# Editing a minibinder against RsfS

The target is the ribosomal silencing factor RsfS from Actinomycetota. All structures and outcomes described here are predicted by computation, and none has been measured in an experiment.

Target sequence: MNARGARALDAREHALLAAEAASDKKAVDLIAMNVADQLVVTDYFVIATGTSDRHVATIAEAVERRMRDAGVHCIGREGEREARWILLDFGDVVMHVFQPAEREFYRLDKLWNDAERLALPEEIASPETAGAGAGAPDGE

Starting design: GEKEQQRLAKQLEEILQELVDNSDDMTIDEFYEELKKKVKAFRAKNPLAIIKIIIAVAEAIEKFKAKQ

Backbone model:
């Protein structure tokens, strides 16, 4: 995707793409954070909640597929057997899909509360209410 | 295996605990820089799963912030 005027997606754009894919599968409490100042292992966390092991797995599969379609390959996977916390490593982005209890226990978003949060469009951040917001811009 | 991963995770946790113990005079930014250095050095010699690295790092950050 870098021929002439087209350019490769940067890490922020990869994080937004992962968030969009998770939102399409109705992920709950979706956030994205720039963690590059705190971690050497990646630039962004994208964190989502699924309501069951099947929902967590569905979100993770959709994220991996969407990223692969954009040319971003998953280089590591953890937690798929139990689907309580699935981690997908895309290099510049790490996707976390938790069940609610594990989200609360590990509290990654609260522990990294000084990391810059990416502004997600409302239709991505709150997919269950996106229809009610009908085309609202992402200024939230 | 999993037993080796747990052993490596404990080693990293001990390294990061030592960093936290010696962090009284550090700003958060200095702490983050040292944290990244320790994790990078550990990863260079030890193939630890990224999920275990994240857990160990999160615990170290929590402890540092609790001291502030």

The 68-residue binder engages through its second and third helices. Helix 2 follows the target loop from A36 to V41, with binder Y32 also reaching target D114. Helix 3 lays nonpolar side chains across target strand residues F45, W85 and L87 and helical residues Y106, L108, L111 and W112. Near its end, binder K65 forms a salt bridge with target D114.

Each step edits the template, meaning the best design so far, and is compared with it. Residues belong to the binder unless assigned to the target.

## Step 1

Y32K/E62T is predicted to impair binding severely. On helix 2, lysine replaces the tyrosine's packing against target Q38 and D114 with a hydrogen bond and a salt bridge, but K65 loses its own bridge to that aspartate. On helix 3, the shorter T62 only grazes target L111. The new charge pair may merely displace an existing one.

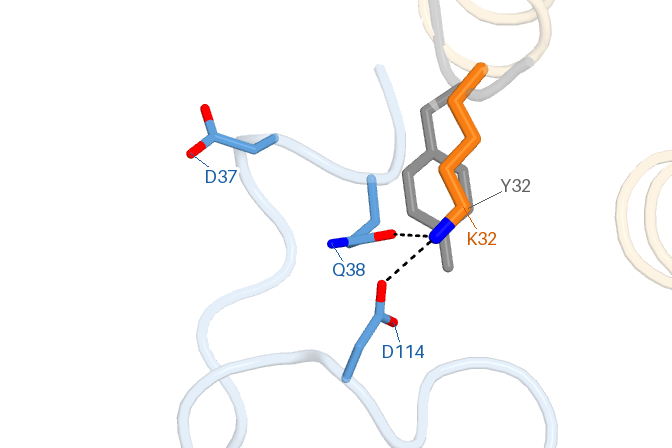
Y32K beside target D37, Q38 and D114, with old side chains gray, new ones orange and target residues blue. The close-ups each come from a single predicted structure, whose polar contacts are dashed; only those that persist from model to model count as bonds in the text.

## Step 2

With K36H/E62V/K65T, predicted binding is greatly reduced. The variant cannot be placed reliably, so its contacts are unknown. In the template, K36 lies along target D37 to V40 and hydrogen-bonds to the backbone of target A36, while K65 bonds to target L111, N113 and D114. Shorter replacements probably cannot reach these partners.

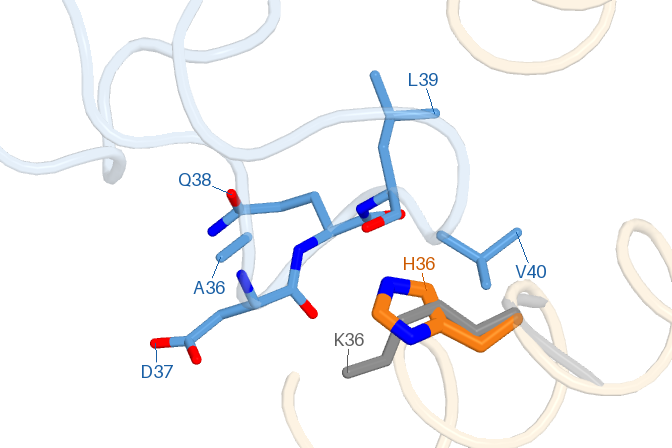
K36H near target A36 to V40, with the variant overlaid on the earlier design's pose.

## Step 3

The predicted effect of L35H/V39M/I50W is strongly negative, again without a trustworthy pose. V39 normally rests on target V40, and I50 on target V41 and L87. Larger side chains may crowd these nonpolar contacts, although no single edit can be blamed.

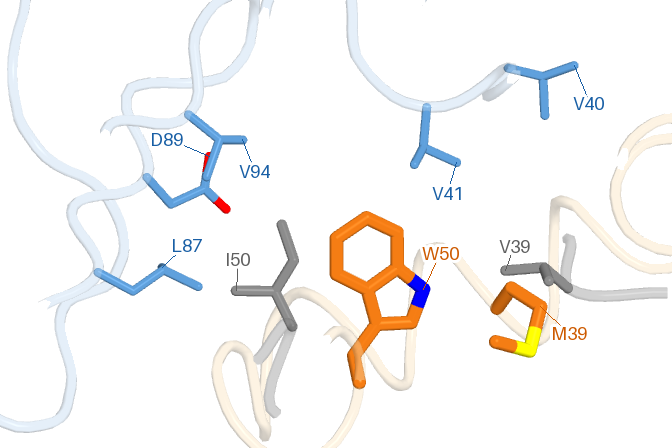
I50W and V39M with target V40, V41, L87, D89 and V94.

## Step 4

Y32L/L35V is predicted to impair binding sharply. L32 keeps only a faint contact with target Q38 and has no hydroxyl to bond with target D114. V35 loses a contact that was already marginal. Together with step 1, this suggests that position 32 benefits from both a ring and a hydrogen-bond donor.

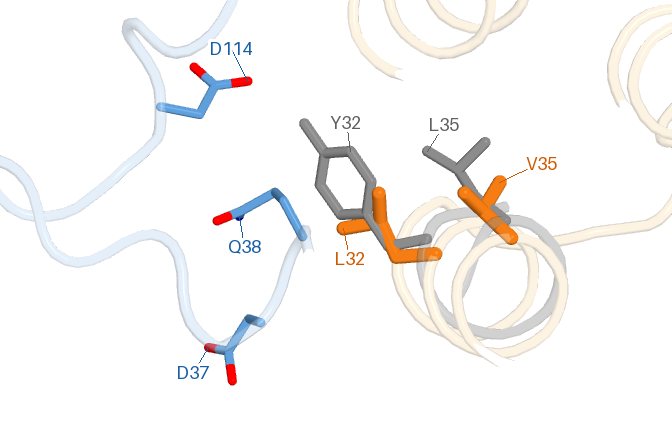
Y32L and L35V near target D37, Q38 and D114.

## Step 5

Predicted binding is much reduced by V39P/I61T/E62A, and the pose becomes uncertain. Proline may distort helix 2 where it meets target V40. On helix 3, threonine and alanine offer less surface to target W112 and L111 than the residues they replace. The starting design remains the template.

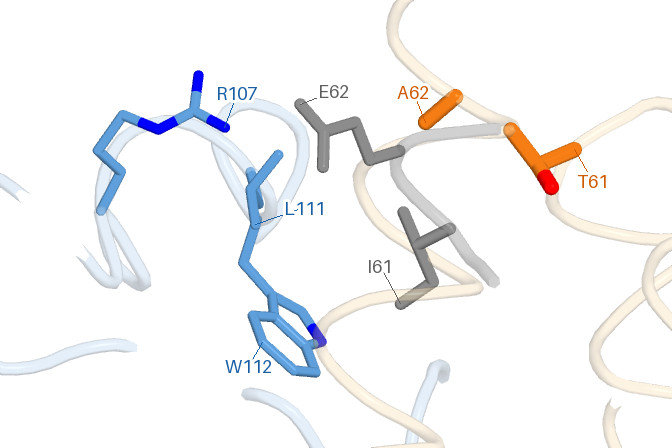
I61T and E62A near target R107, L111 and W112, with the variant overlaid on the earlier design's pose.

## Step 6

I50L/V57A is predicted to improve binding. L50 keeps the contacts with target V41 and L87 and extends to target D89, while the backbones of L50 and I51 now hydrogen-bond to target E78. A57 gives up most of valine's contact with target L39 and W112. The pair may let helix 3 settle more favorably against the strands. Both edits enter the template.

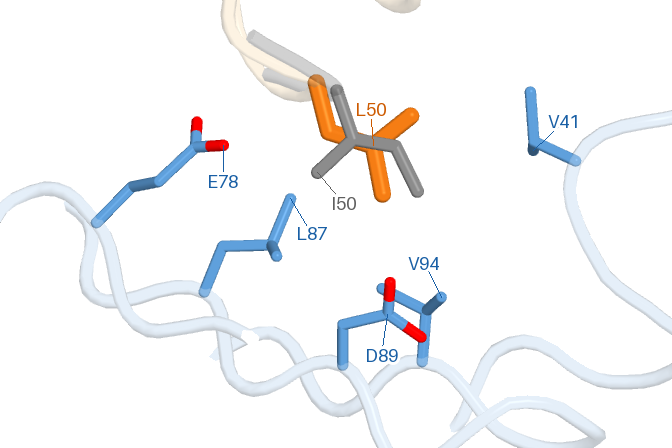
I50L among target V41, E78, L87, D89 and V94.

## Step 7

I28K/A49S/E62Q leaves predicted binding essentially unchanged. K28, on helix 2, gains a salt bridge with target D114, and S49, in the loop before helix 3, hydrogen-bonds to target E78. Q62 still touches target L111 but forfeits the salt bridge that E62 makes to target R107 in this template. Gains and losses may cancel, and the template stays.

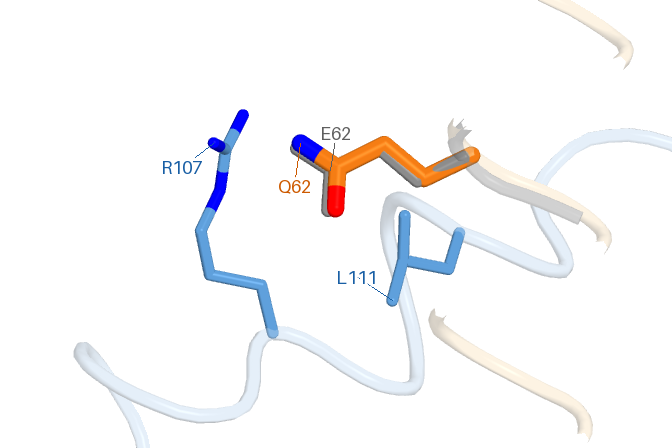
E62Q beside target R107 and L111.

## Step 8

For K40H/I51L, the predicted effect is negative. H40 retains little of lysine's contact with target V40. L51 still meets target E78 and W85 but loses target L87, suggesting that isoleucine's branching suits this spot better. Either loss could matter, and neither edit is kept.

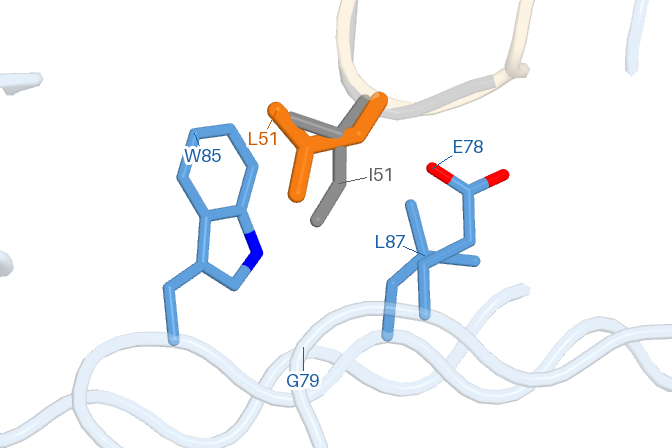
I51L with target E78, G79, W85 and L87.

## Step 9

Predicted binding is improved by I28K/I55L/A58G. K28 again pairs with target D114, and L55 preserves the contacts with target W85 and Y106. G58 has little contact of its own, yet A57 now meets target W112, I61 reaches target Q38, and K65 rests against target D114 while losing its bond to the target L111 backbone. Removing a methyl group may let the helix sit closer, though this is not tested alone. All three edits are carried forward.

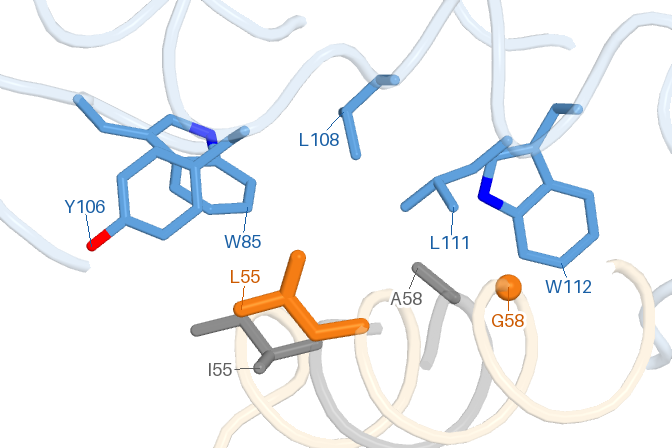
I55L and A58G with target W85, Y106, L108, L111 and W112.

## Step 10

R43M/A49S/E62Q is predicted to improve binding. M43, on helix 2, keeps the contact with target V41 without carrying a charge, and S49 only brushes target E78. Q62 trades the salt bridge with target R107 for hydrogen bonds to target N113 and the backbones of target K110 and L111. Its amide can donate to backbone carbonyls, which charged glutamate cannot. K36 regains its bond to target A36, while K28 loses its salt bridge and I54 leaves target L108.

A49S and E62Q also appeared in the neutral step 7, so the difference may lie in R43M or in the altered template. All three edits are adopted.

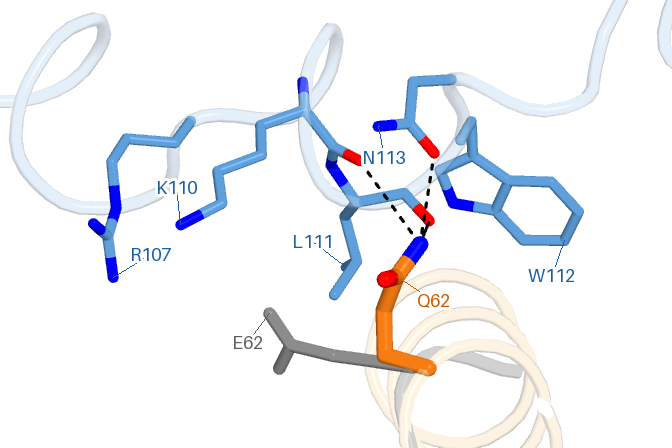
E62Q with target R107 and K110 to N113.

## Step 11

With Y32D/L50M/K65I, predicted binding is reduced. D32 puts a negative charge next to target D114, and I65 can form neither the salt bridge to it nor the hydrogen bond to target N113. K28 recovers its bridge, apparently without compensating. M50 loses contact with target D89, and K36 its bond to target A36.

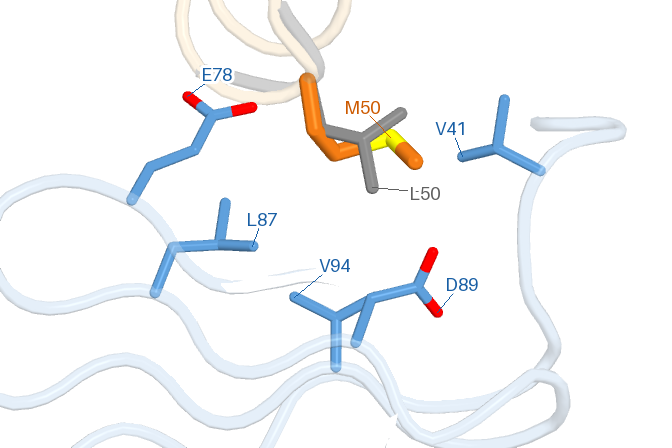
L50M among target V41, E78, L87, D89 and V94.

## Step 12

L50Y/L55M/A57S has a large negative predicted effect. Y50 hydrogen-bonds to target D89 but leaves target V41, while M55 shifts from target W85 toward L111. S57 remains against target W112, and Y32 loses its packing with target D114. The added polar bond seems a poor exchange for nonpolar contact.

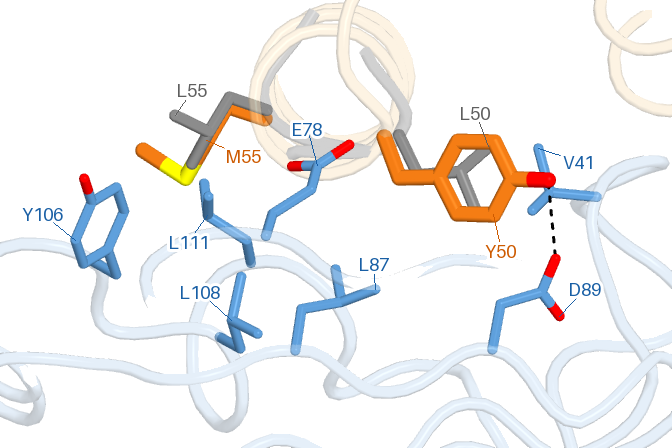
L50Y and L55M with target V41, E78, L87, D89, Y106, L108 and L111.

## Step 13

A57L/E59D is predicted to impair binding heavily. L57 adds contact with target L39, and D59 loses a slight one with target L111. Elsewhere, the hydrogen bonds from K36 to target A36 and from Q62 to target N113 disappear, as does Y32's packing with target D114. The bulkier leucine may wedge the binder away from the surface.

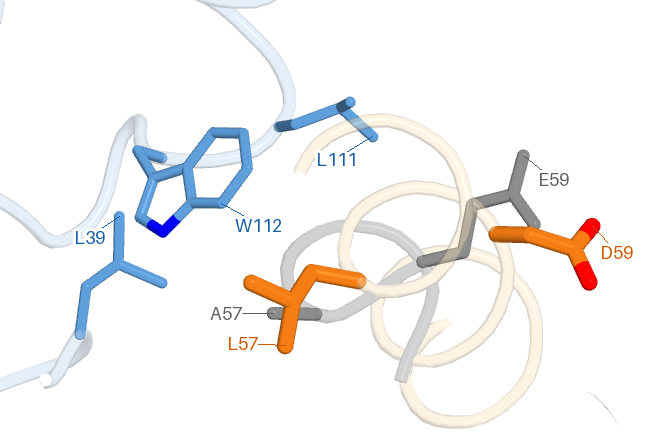
A57L and E59D near target L39, L111 and W112.

## Step 14

Predicted binding is far weaker with K36E/Q62S. E36 keeps only target V40, losing the rest of the loop. It cannot donate lysine's hydrogen bond and may be repelled by target D37. S62 loses the whole hydrogen-bond network of Q62, probably for lack of reach, and V39 separates from target V40.

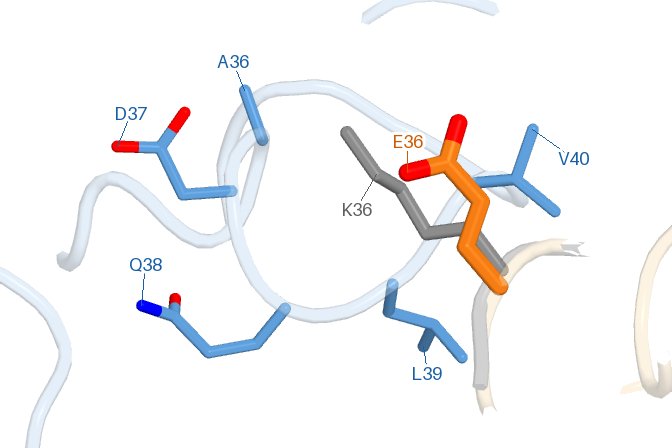
K36E beside target A36 to V40.

## Step 15

The predicted effect of K36Y/L50N/L55W is strongly negative. Y36 touches target L39 and V40 but abandons target A36, D37 and Q38. As in step 12, position 50 gains a bond to target D89 while losing target V41, and position 55 exchanges target W85 for L111. The repetition suggests that the lost contacts matter more.

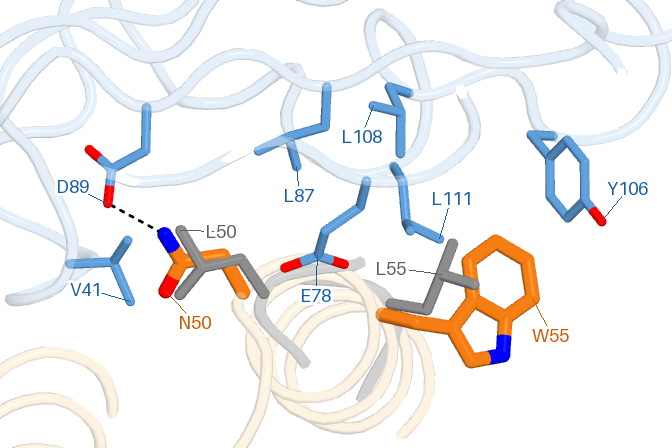
L50N and L55W with target V41, E78, L87, D89, Y106, L108 and L111.

## Step 16

Predicted binding is about the same with L35M/M43N. M35, like leucine, only skims target Q38, and N43 gives up most of the contact with target V41. That contact may contribute little, which leaves the role of R43M in step 10 unsettled. The template is retained.

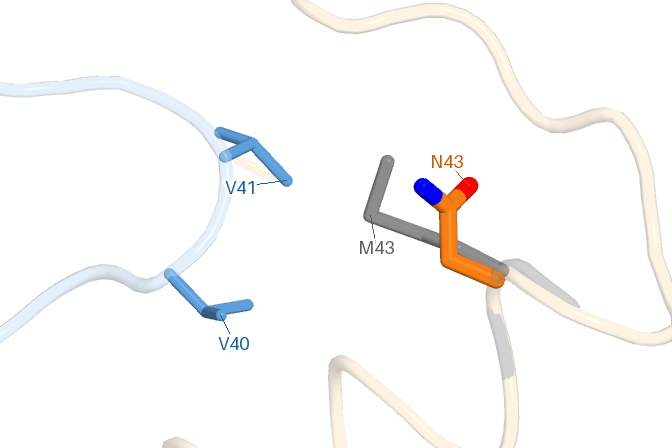
M43N near target V40 and V41.

## The resulting design

The best design comes from step 10 and carries I28K/R43M/A49S/I50L/I55L/A57 in place of V57/A58G/E62Q. Its modelled interface is confident, and its predicted binding is much better than that of the starting design.

Final sequence: GEKEQQRLAKQLEEILQELVDNSDDMTKDEFYEELKKKVKAFMAKNPLSLIKIILAAGEAIQKFKAKQ

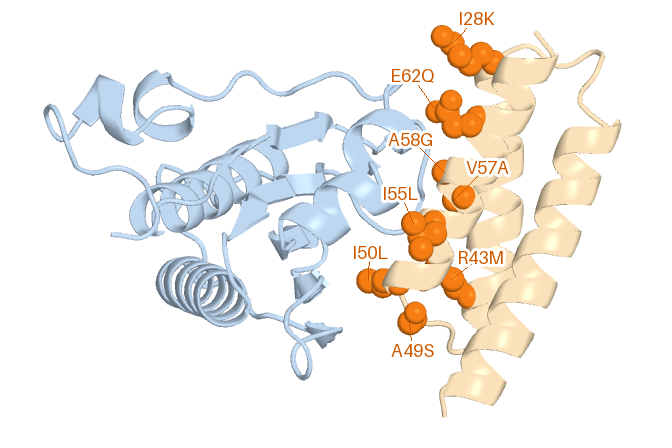
The final complex, with the target pale blue, the binder pale orange and side chains that differ from the start as orange spheres.

## What this target wants

Because edits came in groups, individual preferences are inferences. On helix 3, the predictions favor branched nonpolar side chains: L50 against target V41 and L87, I51 against target W85 and L87, and L55 against target W85 and Y106. Around target W112, they favor small residues at 57 and 58, flanked by I54 and I61.

At the polar edge, they favor long hydrogen-bond donors: K36 along the target A36 to V40 loop, Q62 at target K110, L111 and N113, and Y32 and K65 at target D114. Position 43 appears more tolerant.

The predictions argue against acidic residues at 32 or 36, short ones at 62 or 65, bulk at 57, and aromatic or polar replacements at 50. An added hydrogen bond or salt bridge is no assurance of better predicted binding, especially when it costs existing nonpolar contact.